Nanobody against a DUF2173 family protein: design notebook

Target, DUF2173 family protein from a hydrothermal vent metagenome: MSVYSAIARLPGVLAAGEYSYRGDRYSYDGDMTDEMAKMASIMCRSTSLTVHMQVNMMKSLGTDCGCSPSRGWVVNGADYTVCVIGNNFCFLNNGESSLNQVMSMLLEHVDDKNDEKI
Starting binder, a nanobody (VHH) numbered, like the target, sequentially along the chain: QVQLQESGGGLVEAGGSLRLSCLGSGLFFSISRMGWFRQAPGKEREFVASIRWSDGSTNYADSVKGRFTISRDNAKNTVYLQMSSLKPEDTAVYYCAGTSLFPPRVWGQGTQVTVSS

The predicted pose of the binder on its target:
Amino acid sequence: MSVYSAIARLPGVLAAGEYSYRGDRYSYDGDMTDEMAKMASIMCRSTSLTVHMQVNMMKSLGTDCGCSPSRGWVVNGADYTVCVIGNNFCFLNNGESSLNQVMSMLLEHVDDKNDEKI
Amino acid sequence: QVQLQESGGGLVEAGGSLRLSCLGSGLFFSISRMGWFRQAPGKEREFVASIRWSDGSTNYADSVKGRFTISRDNAKNTVYLQMSSLKPEDTAVYYCAGTSLFPPRVWGQGTQVTVSS
Repeated sequence: MSVYSAIARLPGVLAAGEYSYRGDRYSYDGDMTDEMAKMASIMCRSTSLTVHMQVNMMKSLGTDCGCSPSRGWVVNGADYTVCVIGNNFCFLNNGESSLNQVMSMLLEHVDDKNDEKI
Repeated sequence: QVQLQESGGGLVEAGGSLRLSCLGSGLFFSISRMGWFRQAPGKEREFVASIRWSDGSTNYADSVKGRFTISRDNAKNTVYLQMSSLKPEDTAVYYCAGTSLFPPRVWGQGTQVTVSS
């Protein structure tokens, strides 16, 4: 089972998915139509690219802020939270879901994936 | 547009029961989950219960597990919260909420539940 499917099963998680780094594919589970998933994948990937650019620009100024390389980003709204770690995204219902649990699962997944690369 | 209207609130003695209703209207096909939140005076709004529209699966806050039951009637576009064994600490304004990803979350206006000791 994919990590995004496991996350989509957690209490208060509306949906979760994965976008390809090239931007040509996406997969998802949860309360989304295919059209919503396509839009979410495009928007999340675009935001991740912007975050990576901003972190790299800070590094090029000769300061090590500890932010590079970025691992992801979170937007905490009034009712919803969007969380992206690596190329995995999810949408959480505030008050019902645990952001800490979701982030821990996604960070562990990314670290295991990197450890398996040879 | 989805619009939500709560009903069924009122005054009840401790140990008593109430049934809240939330009637939805509008383009309901976009709502994936319905739920209840509550807010006591001077406190933050807290999650109470939710039901997934597609399969009826439910989720409850620990404070209400075993006492409250959320259910739905798809034909009437209505969600119910059956509250039993009510305690004074359950006193709050109860809000119905409809959730989907791209339209904003929809809130009802709230209904007061008061539990007297």

Every structure here is computed, and every effect comes from comparing how a structure prediction model scores the interfaces; nothing is measured.

Round 1. The mutation is glutamate in place of Ser32, in CDR1. Following it, this binder is predicted to bind the target more weakly. In the starting design, Ser32 rests against target Asp31 and hydrogen-bonds to it. With glutamate there, the model no longer settles on a reliable placement, so no new contacts can be read. The likely reason is charge: glutamate is negative, and so is the aspartate it would face. The starting design remains the incumbent.

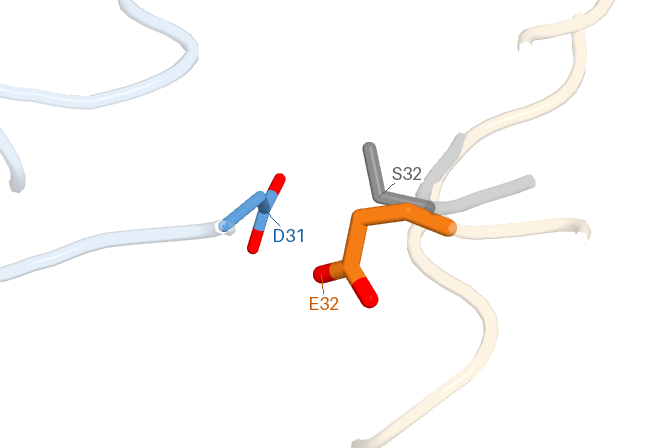
Glutamate (orange) in place of Ser32 (gray), laid onto the earlier design's pose, with target Asp31 in blue. The close-ups each come from a single predicted structure, whose polar contacts are dashed; the text follows the consensus of the predictions, so the two can differ.

Round 2. Three mutations arrive together: proline in place of Ser50 (CDR2), proline in place of Gly98 and tyrosine in place of Phe102 (both CDR3). Carrying them, the binder is probably a weaker one than the incumbent. Before the change, Ser50 hydrogen-bonds to target Glu96, Phe102 sits against target Met36, and Gly98 has no lasting contact. The variant's pose is too uncertain to interpret. Proline has no side-chain polar group to replace serine's hydroxyl, which may contribute, but the three changes cannot be separated. The incumbent stands.

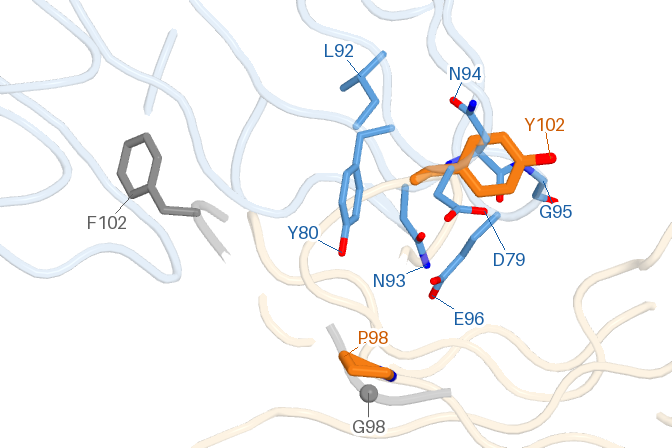
Proline in place of Gly98 and tyrosine in place of Phe102, laid onto the earlier design's pose, near target Asp79, Tyr80 and Asn93 to Glu96.

Round 3. Arginine in place of Pro103, in CDR3, is expected to improve binding. Pro103 only grazes target Tyr80, whereas Arg103 forms a hydrogen bond to Tyr80 through its own backbone. Nearby, Phe102 now also rests against target Phe91, and Arg105 gains hydrogen bonds with the backbones of target Asp79 and Asn94. Ser32 loses its hydrogen bond to Asp31 but stays against it. One plausible reading is that removing proline's rigid ring lets the loop settle better. This design becomes the incumbent, and Arg103 is carried forward.

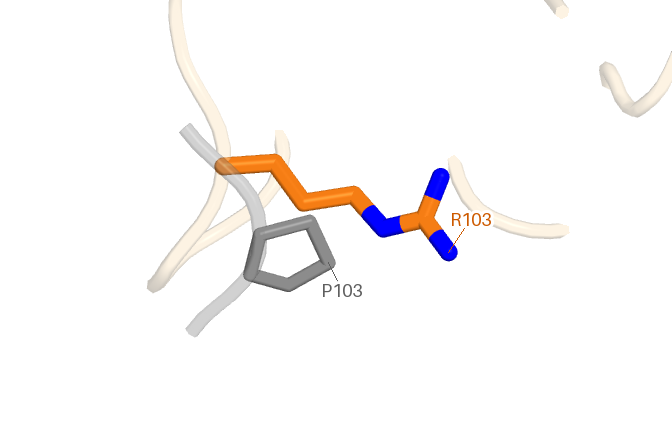
Arginine in place of Pro103; no target residue lies close enough to be drawn.

Round 4. The mutations are phenylalanine in place of Leu101, leucine in place of Pro104 and threonine in place of Arg105, all in CDR3. The complex between the target and this variant is predicted to bind far less tightly than the incumbent. Leu101 had been seated among target Met32, Met36 and Phe91, while Arg105 held Asp79, Asn93 and Asn94 through several hydrogen bonds. Pro104 made only slight contact. The new pose is unreliable. Threonine is shorter than arginine and uncharged, so lost polar contacts may matter, though the shares of the three changes remain unknown. The incumbent is kept.

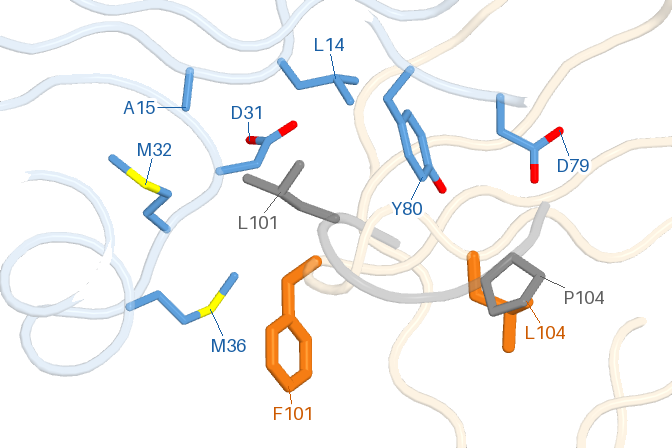
Phenylalanine in place of Leu101 and leucine in place of Pro104, laid onto the earlier design's pose, near target Met32, Met36, Asp79 and Tyr80.

Round 5. Tyrosine in place of Arg33 (CDR1), tyrosine in place of Ser50 (CDR2) and methionine in place of Pro104 (CDR3): predicted call, much worse. Arg33 had formed a salt bridge with target Asp31, hydrogen-bonded to the backbone of Val13 and lain against Leu14. Ser50 had bonded to Glu96, and Pro104 had little contact to lose. No trustworthy arrangement emerges for the variant. Tyrosine carries no positive charge to pair with Asp31, a probable part of the loss, but the mutations are not tested apart. The incumbent does not change.

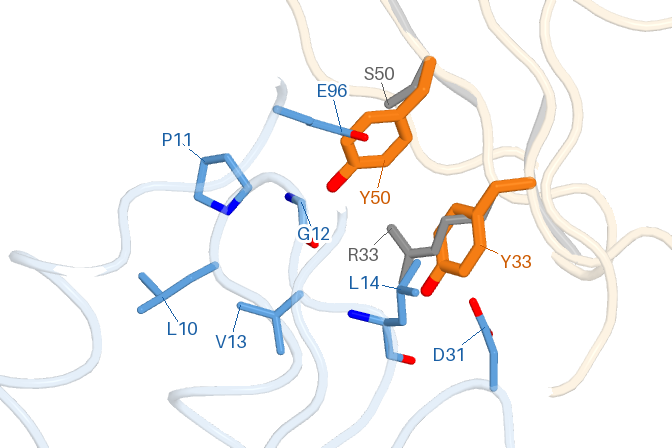
Tyrosine in place of both Arg33 and Ser50, laid onto the earlier design's pose, near target Val13, Leu14, Asp31 and Glu96.

Round 6. When introduced into this binder, arginine in place of Ser50, in CDR2, is predicted to impair binding to the target severely. This mutation stands alone, so the effect belongs to position 50. Ser50 hydrogen-bonds to target Glu96; with arginine, the model cannot place the interface dependably. Opposite charge might have been expected to favor arginine beside a glutamate, so charge does not explain the result. Arginine's much greater size is a likelier cause. Ser50 stays in the incumbent.

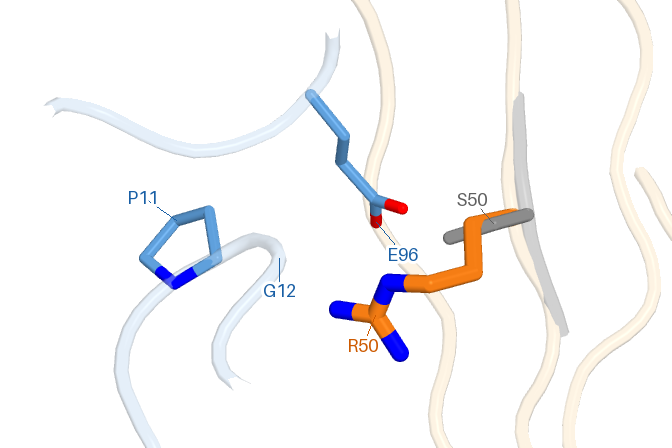
Arginine in place of Ser50, laid onto the earlier design's pose, near target Pro11, Gly12 and Glu96.

Round 7. The mutations are asparagine in place of Arg33 (CDR1) and leucine in place of Ser100 (CDR3). Following them, this binder is predicted to bind the target more weakly. Here the interface can still be read. Asn33 touches target Leu14 and hydrogen-bonds to Asp31, but arginine's salt bridge and its bond to the Val13 backbone are gone. Leu100 keeps the backbone hydrogen bond to Tyr80 and adds contact with Met36. Elsewhere, Trp53 reaches Asp31 and Met32, while Leu101 leaves Met36 and Arg105 loses its bond to the Asp79 backbone. Neutral asparagine cannot replace arginine's charge, which probably counts, though the pair is not separated. The incumbent holds.

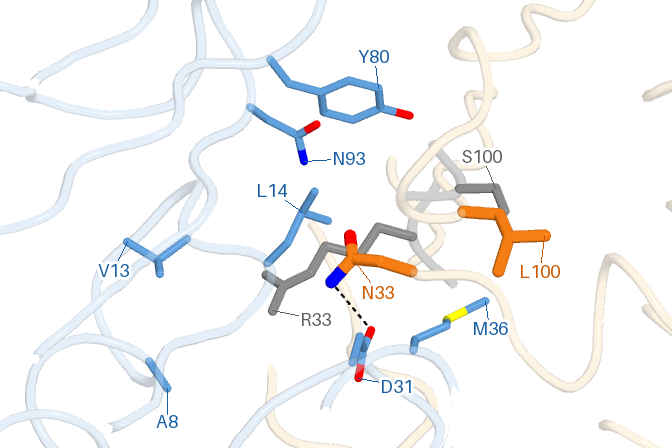
Asparagine in place of Arg33 and leucine in place of Ser100, near target Val13, Leu14, Asp31, Met36 and Tyr80.

Round 8. The mutation is glycine in place of Leu101, in CDR3. Carrying it, the binder is probably a much weaker one than the incumbent. Leu101 lies against target Met32, Met36 and Phe91, a greasy patch that suits a greasy side chain. Glycine has no side chain to fill that space, and the model finds no dependable pose. As a single change, this ties the loss to position 101, and the missing hydrophobic contact is the natural inference. Leu101 is retained.

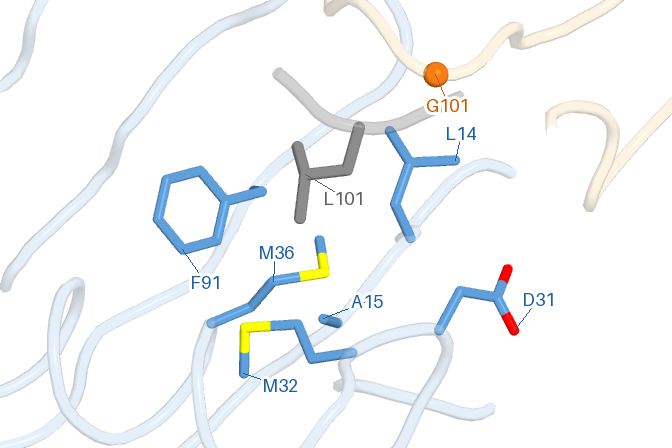
Glycine in place of Leu101, laid onto the earlier design's pose, near target Met32, Met36 and Phe91.

Round 9. Glycine in place of Arg52 (CDR2) together with serine in place of Arg103 (CDR3) is expected to weaken binding greatly. Arg52 had a salt bridge with target Asp31; Gly52 touches nothing lastingly. Ser103 still makes the backbone hydrogen bond to Tyr80. Meanwhile Arg33 swings its salt bridge from Asp31 to Glu96 and gives up Val13 and Leu14. Asp31 is thus left without either arginine partner, which probably accounts for much of the loss, although serine's share is not isolated. Both arginines remain in the incumbent.

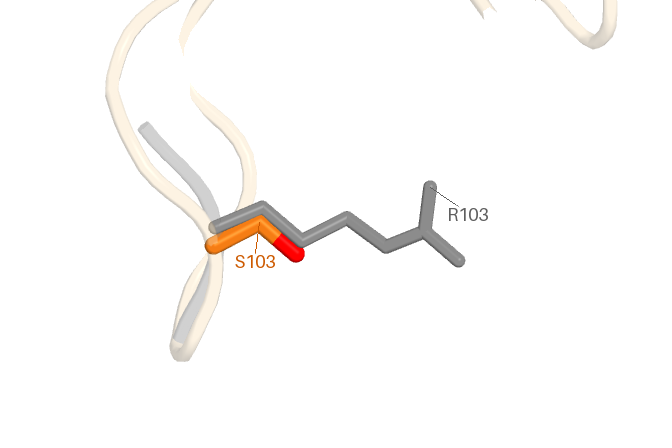
Serine in place of Arg103; no target residue lies close enough to be drawn.

Round 10. The mutation is lysine in place of Arg103, in CDR3. The complex between the target and this variant is predicted to bind about as tightly as the incumbent. Arg103 hydrogen-bonds to target Tyr80 through its backbone; Lys103 merely brushes Tyr80, and that bond is no longer seen. The modelled strength hardly moves, so this one bond seems to carry little weight by itself. Both side chains are long and positively charged, which may be why they are interchangeable. With no gain, lysine is not adopted.

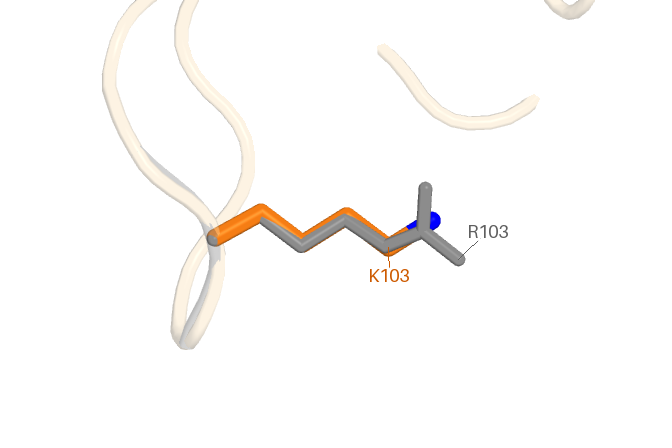
Lysine in place of Arg103; no target residue lies close enough to be drawn.

Round 11. Glutamine in place of Ser32 (CDR1), lysine in place of Arg52 (CDR2) and proline in place of Leu101 (CDR3): predicted call, much worse. Ser32 had rested against target Asp31, Arg52 had formed a salt bridge with it, and Leu101 had covered Met32, Met36 and Phe91. None of these contacts can be traced with confidence in the variant. Lysine keeps the positive charge, so charge loss at position 52 is not the explanation. Proline's rigid ring is a poor stand-in for leucine's flexible chain and may be harmful, but the blame cannot be divided. The incumbent is unchanged.

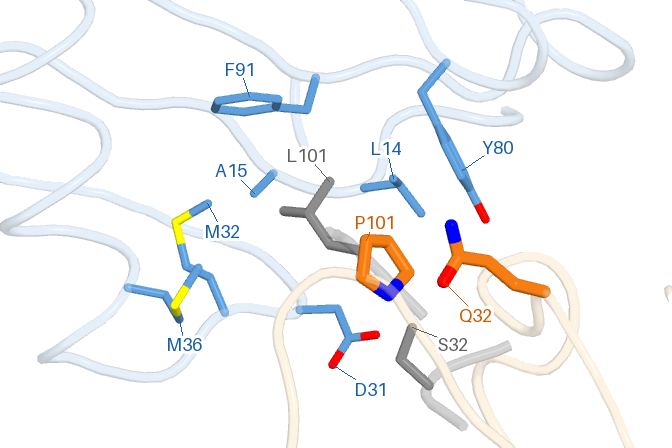
Proline in place of Leu101 and glutamine in place of Ser32, near target Asp31, Met32, Met36 and Phe91.

Round 12. When introduced into this binder, tyrosine in place of Arg52, in CDR2, is predicted to impair binding to the target severely. Arg52 pairs with target Asp31 in a salt bridge. Tyrosine is large and can hydrogen-bond, but it is neutral and cannot restore that pairing. The pose becomes uncertain, so any replacement contacts are unknown. Since nothing else changes, the loss belongs to position 52, and the missing positive charge is the likeliest reason. Arg52 stays.

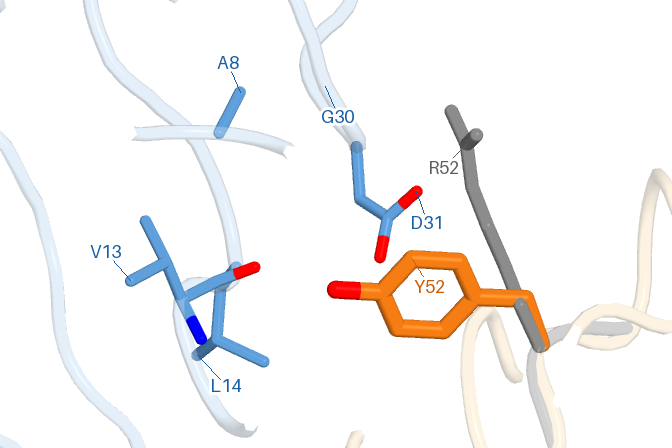
Tyrosine in place of Arg52, laid onto the earlier design's pose, near target Val13, Leu14, Gly30 and Asp31.

Round 13. The mutation is tyrosine in place of Arg105, in CDR3. Following it, this binder is predicted to bind the target far more weakly. Arg105 is busy: its side chain hydrogen-bonds to the backbones of target Asp79 and Asn94 and to Asn93, and its own backbone bonds to Asp79. With tyrosine the model loses a clear view of the interface. Tyrosine has one hydroxyl where arginine has a charged group able to form several hydrogen bonds, so it probably cannot serve as many partners. The incumbent keeps Arg105.

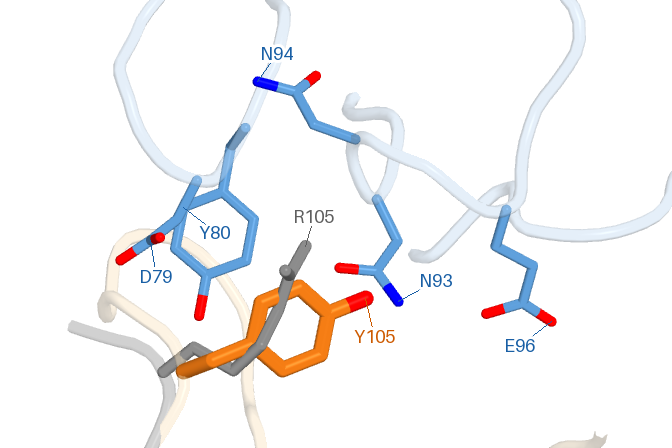
Tyrosine in place of Arg105, laid onto the earlier design's pose, near target Asp79, Tyr80, Asn93 and Asn94.

Round 14. Leucine in place of Phe102 and serine in place of Arg105 both fall in CDR3. Carrying them, the binder is probably a much weaker one than the incumbent. Phe102 had lain against target Met36 and Phe91, while Arg105 had supplied its network around Asp79, Asn93 and Asn94. The variant yields no dependable contacts. Serine is small and neutral, so it cannot span what arginine spans. Leucine is still hydrophobic though not aromatic, and its own effect stays hidden behind the other change. Neither mutation is kept.

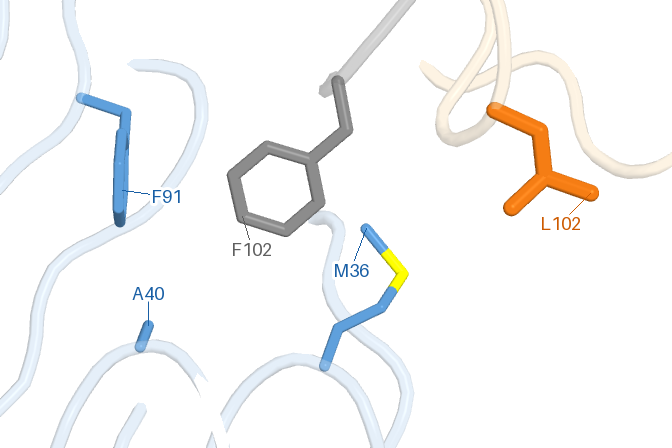
Leucine in place of Phe102, laid onto the earlier design's pose, near target Met36, Ala40 and Phe91.

Round 15. Leucine in place of Ser50 (CDR2) with isoleucine in place of Leu101 (CDR3) is expected to weaken binding greatly. Ser50 had hydrogen-bonded to target Glu96, and Leu101 had occupied the Met32, Met36 and Phe91 patch. The resulting pose cannot be trusted. Leucine cannot hydrogen-bond through its side chain, so it leaves Glu96 unsatisfied, whereas isoleucine is nearly the same size and greasiness as the residue it replaces. Position 50 is therefore the more likely source of trouble, though this pair alone cannot prove it. The incumbent stays.

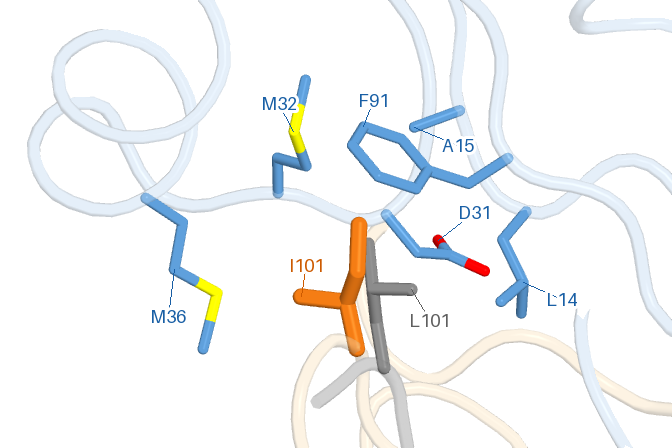
Isoleucine in place of Leu101, near target Leu14, Met32, Met36 and Phe91.

Round 16. Three CDR3 mutations come together: serine in place of Thr99, alanine in place of Ser100 and isoleucine in place of Leu101. The complex between the target and this variant is predicted to bind more tightly than the incumbent. Ser99 gives up target Leu14 but stays against Tyr80 and gains a hydrogen bond to Asn93. Ala100 preserves the backbone bond to Tyr80. Ile101 keeps Met32, Met36 and Phe91 and adds Leu14. The extra polar and greasy contacts may both help, but credit is shared. All three mutations enter the new incumbent.

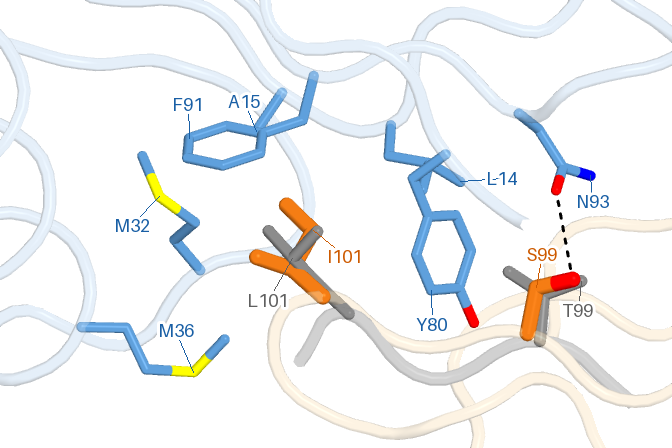
Serine in place of Thr99 and isoleucine in place of Leu101, near target Leu14, Met32, Met36, Tyr80, Phe91 and Asn93.

Round 17. Threonine in place of Ser32 (CDR1) and serine in place of Trp53 (CDR2): predicted call, better. Thr32 still rests against target Asp31, as serine did, and position 53 has no lasting target contact before or after. The gains lie elsewhere: Arg33 adds a salt bridge with Glu96 while keeping the one with Asp31, and framework Phe37 comes up against Gly95. How the two mutations bring this about is not evident from their own contacts, and they are not separated. Both are carried into the new incumbent.

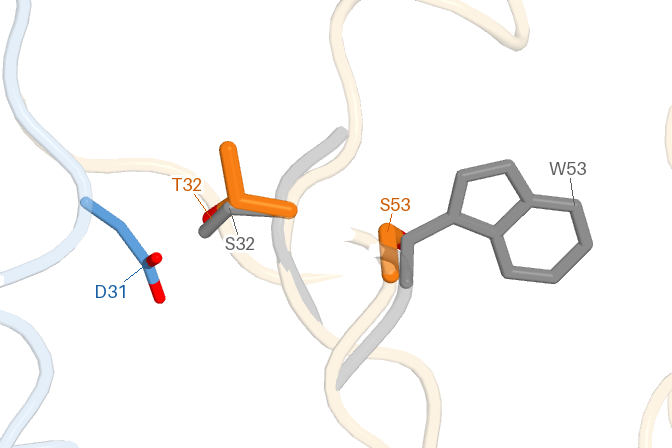
Threonine in place of Ser32 and serine in place of Trp53, near target Asp31.

The rounds end here. The overall best is the round 17 design, predicted to bind far more strongly than the starting one, with Thr32, Ser53, Ser99, Ala100, Ile101 and Arg103 as its changes: QVQLQESGGGLVEAGGSLRLSCLGSGLFFSITRMGWFRQAPGKEREFVASIRSSDGSTNYADSVKGRFTISRDNAKNTVYLQMSSLKPEDTAVYYCAGSAIFRPRVWGQGTQVTVSS

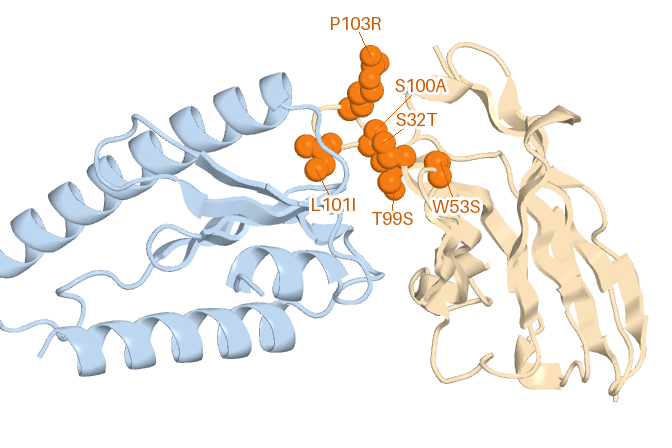
The whole final complex, with the target in pale blue, the binder in pale orange and the side chains that differ from the start as orange spheres.

What this target wants from a binder, as far as the predictions go, is a greasy center with well-placed charge around it. At the center, position 101 favors a branched hydrophobic side chain, leucine or isoleucine, against target Met32, Met36 and Phe91. Glycine alone fails badly there; phenylalanine and proline appear only in losing combinations. Phe102 supports the same patch, and its replacements, tyrosine and leucine, were never tested alone.

Around that center, the predictions favor arginine at three positions. Arg52 faces Asp31, and tyrosine in its place is costly; lysine and glycine also lose, but in company. Arg105 grips the Asp79 to Asn94 edge, where tyrosine alone is costly and threonine and serine lose alongside other changes. Arg33 pairs with Asp31 and finally Glu96; asparagine and tyrosine lose there, again in combinations.

Position 50 favors a small polar residue: serine bonds to Glu96, arginine alone is strongly unfavorable, and proline, tyrosine and leucine all sit in losing sets. Position 32, beside Asp31, accepts serine or threonine but not the negative charge of glutamate. Position 103 does better with arginine than proline, and lysine is equivalent. Small residues at 99 and 100 fit the final design, though their separate worth is unknown. Phe47 and Asn59 also touch the target but were never varied, so their importance is untested.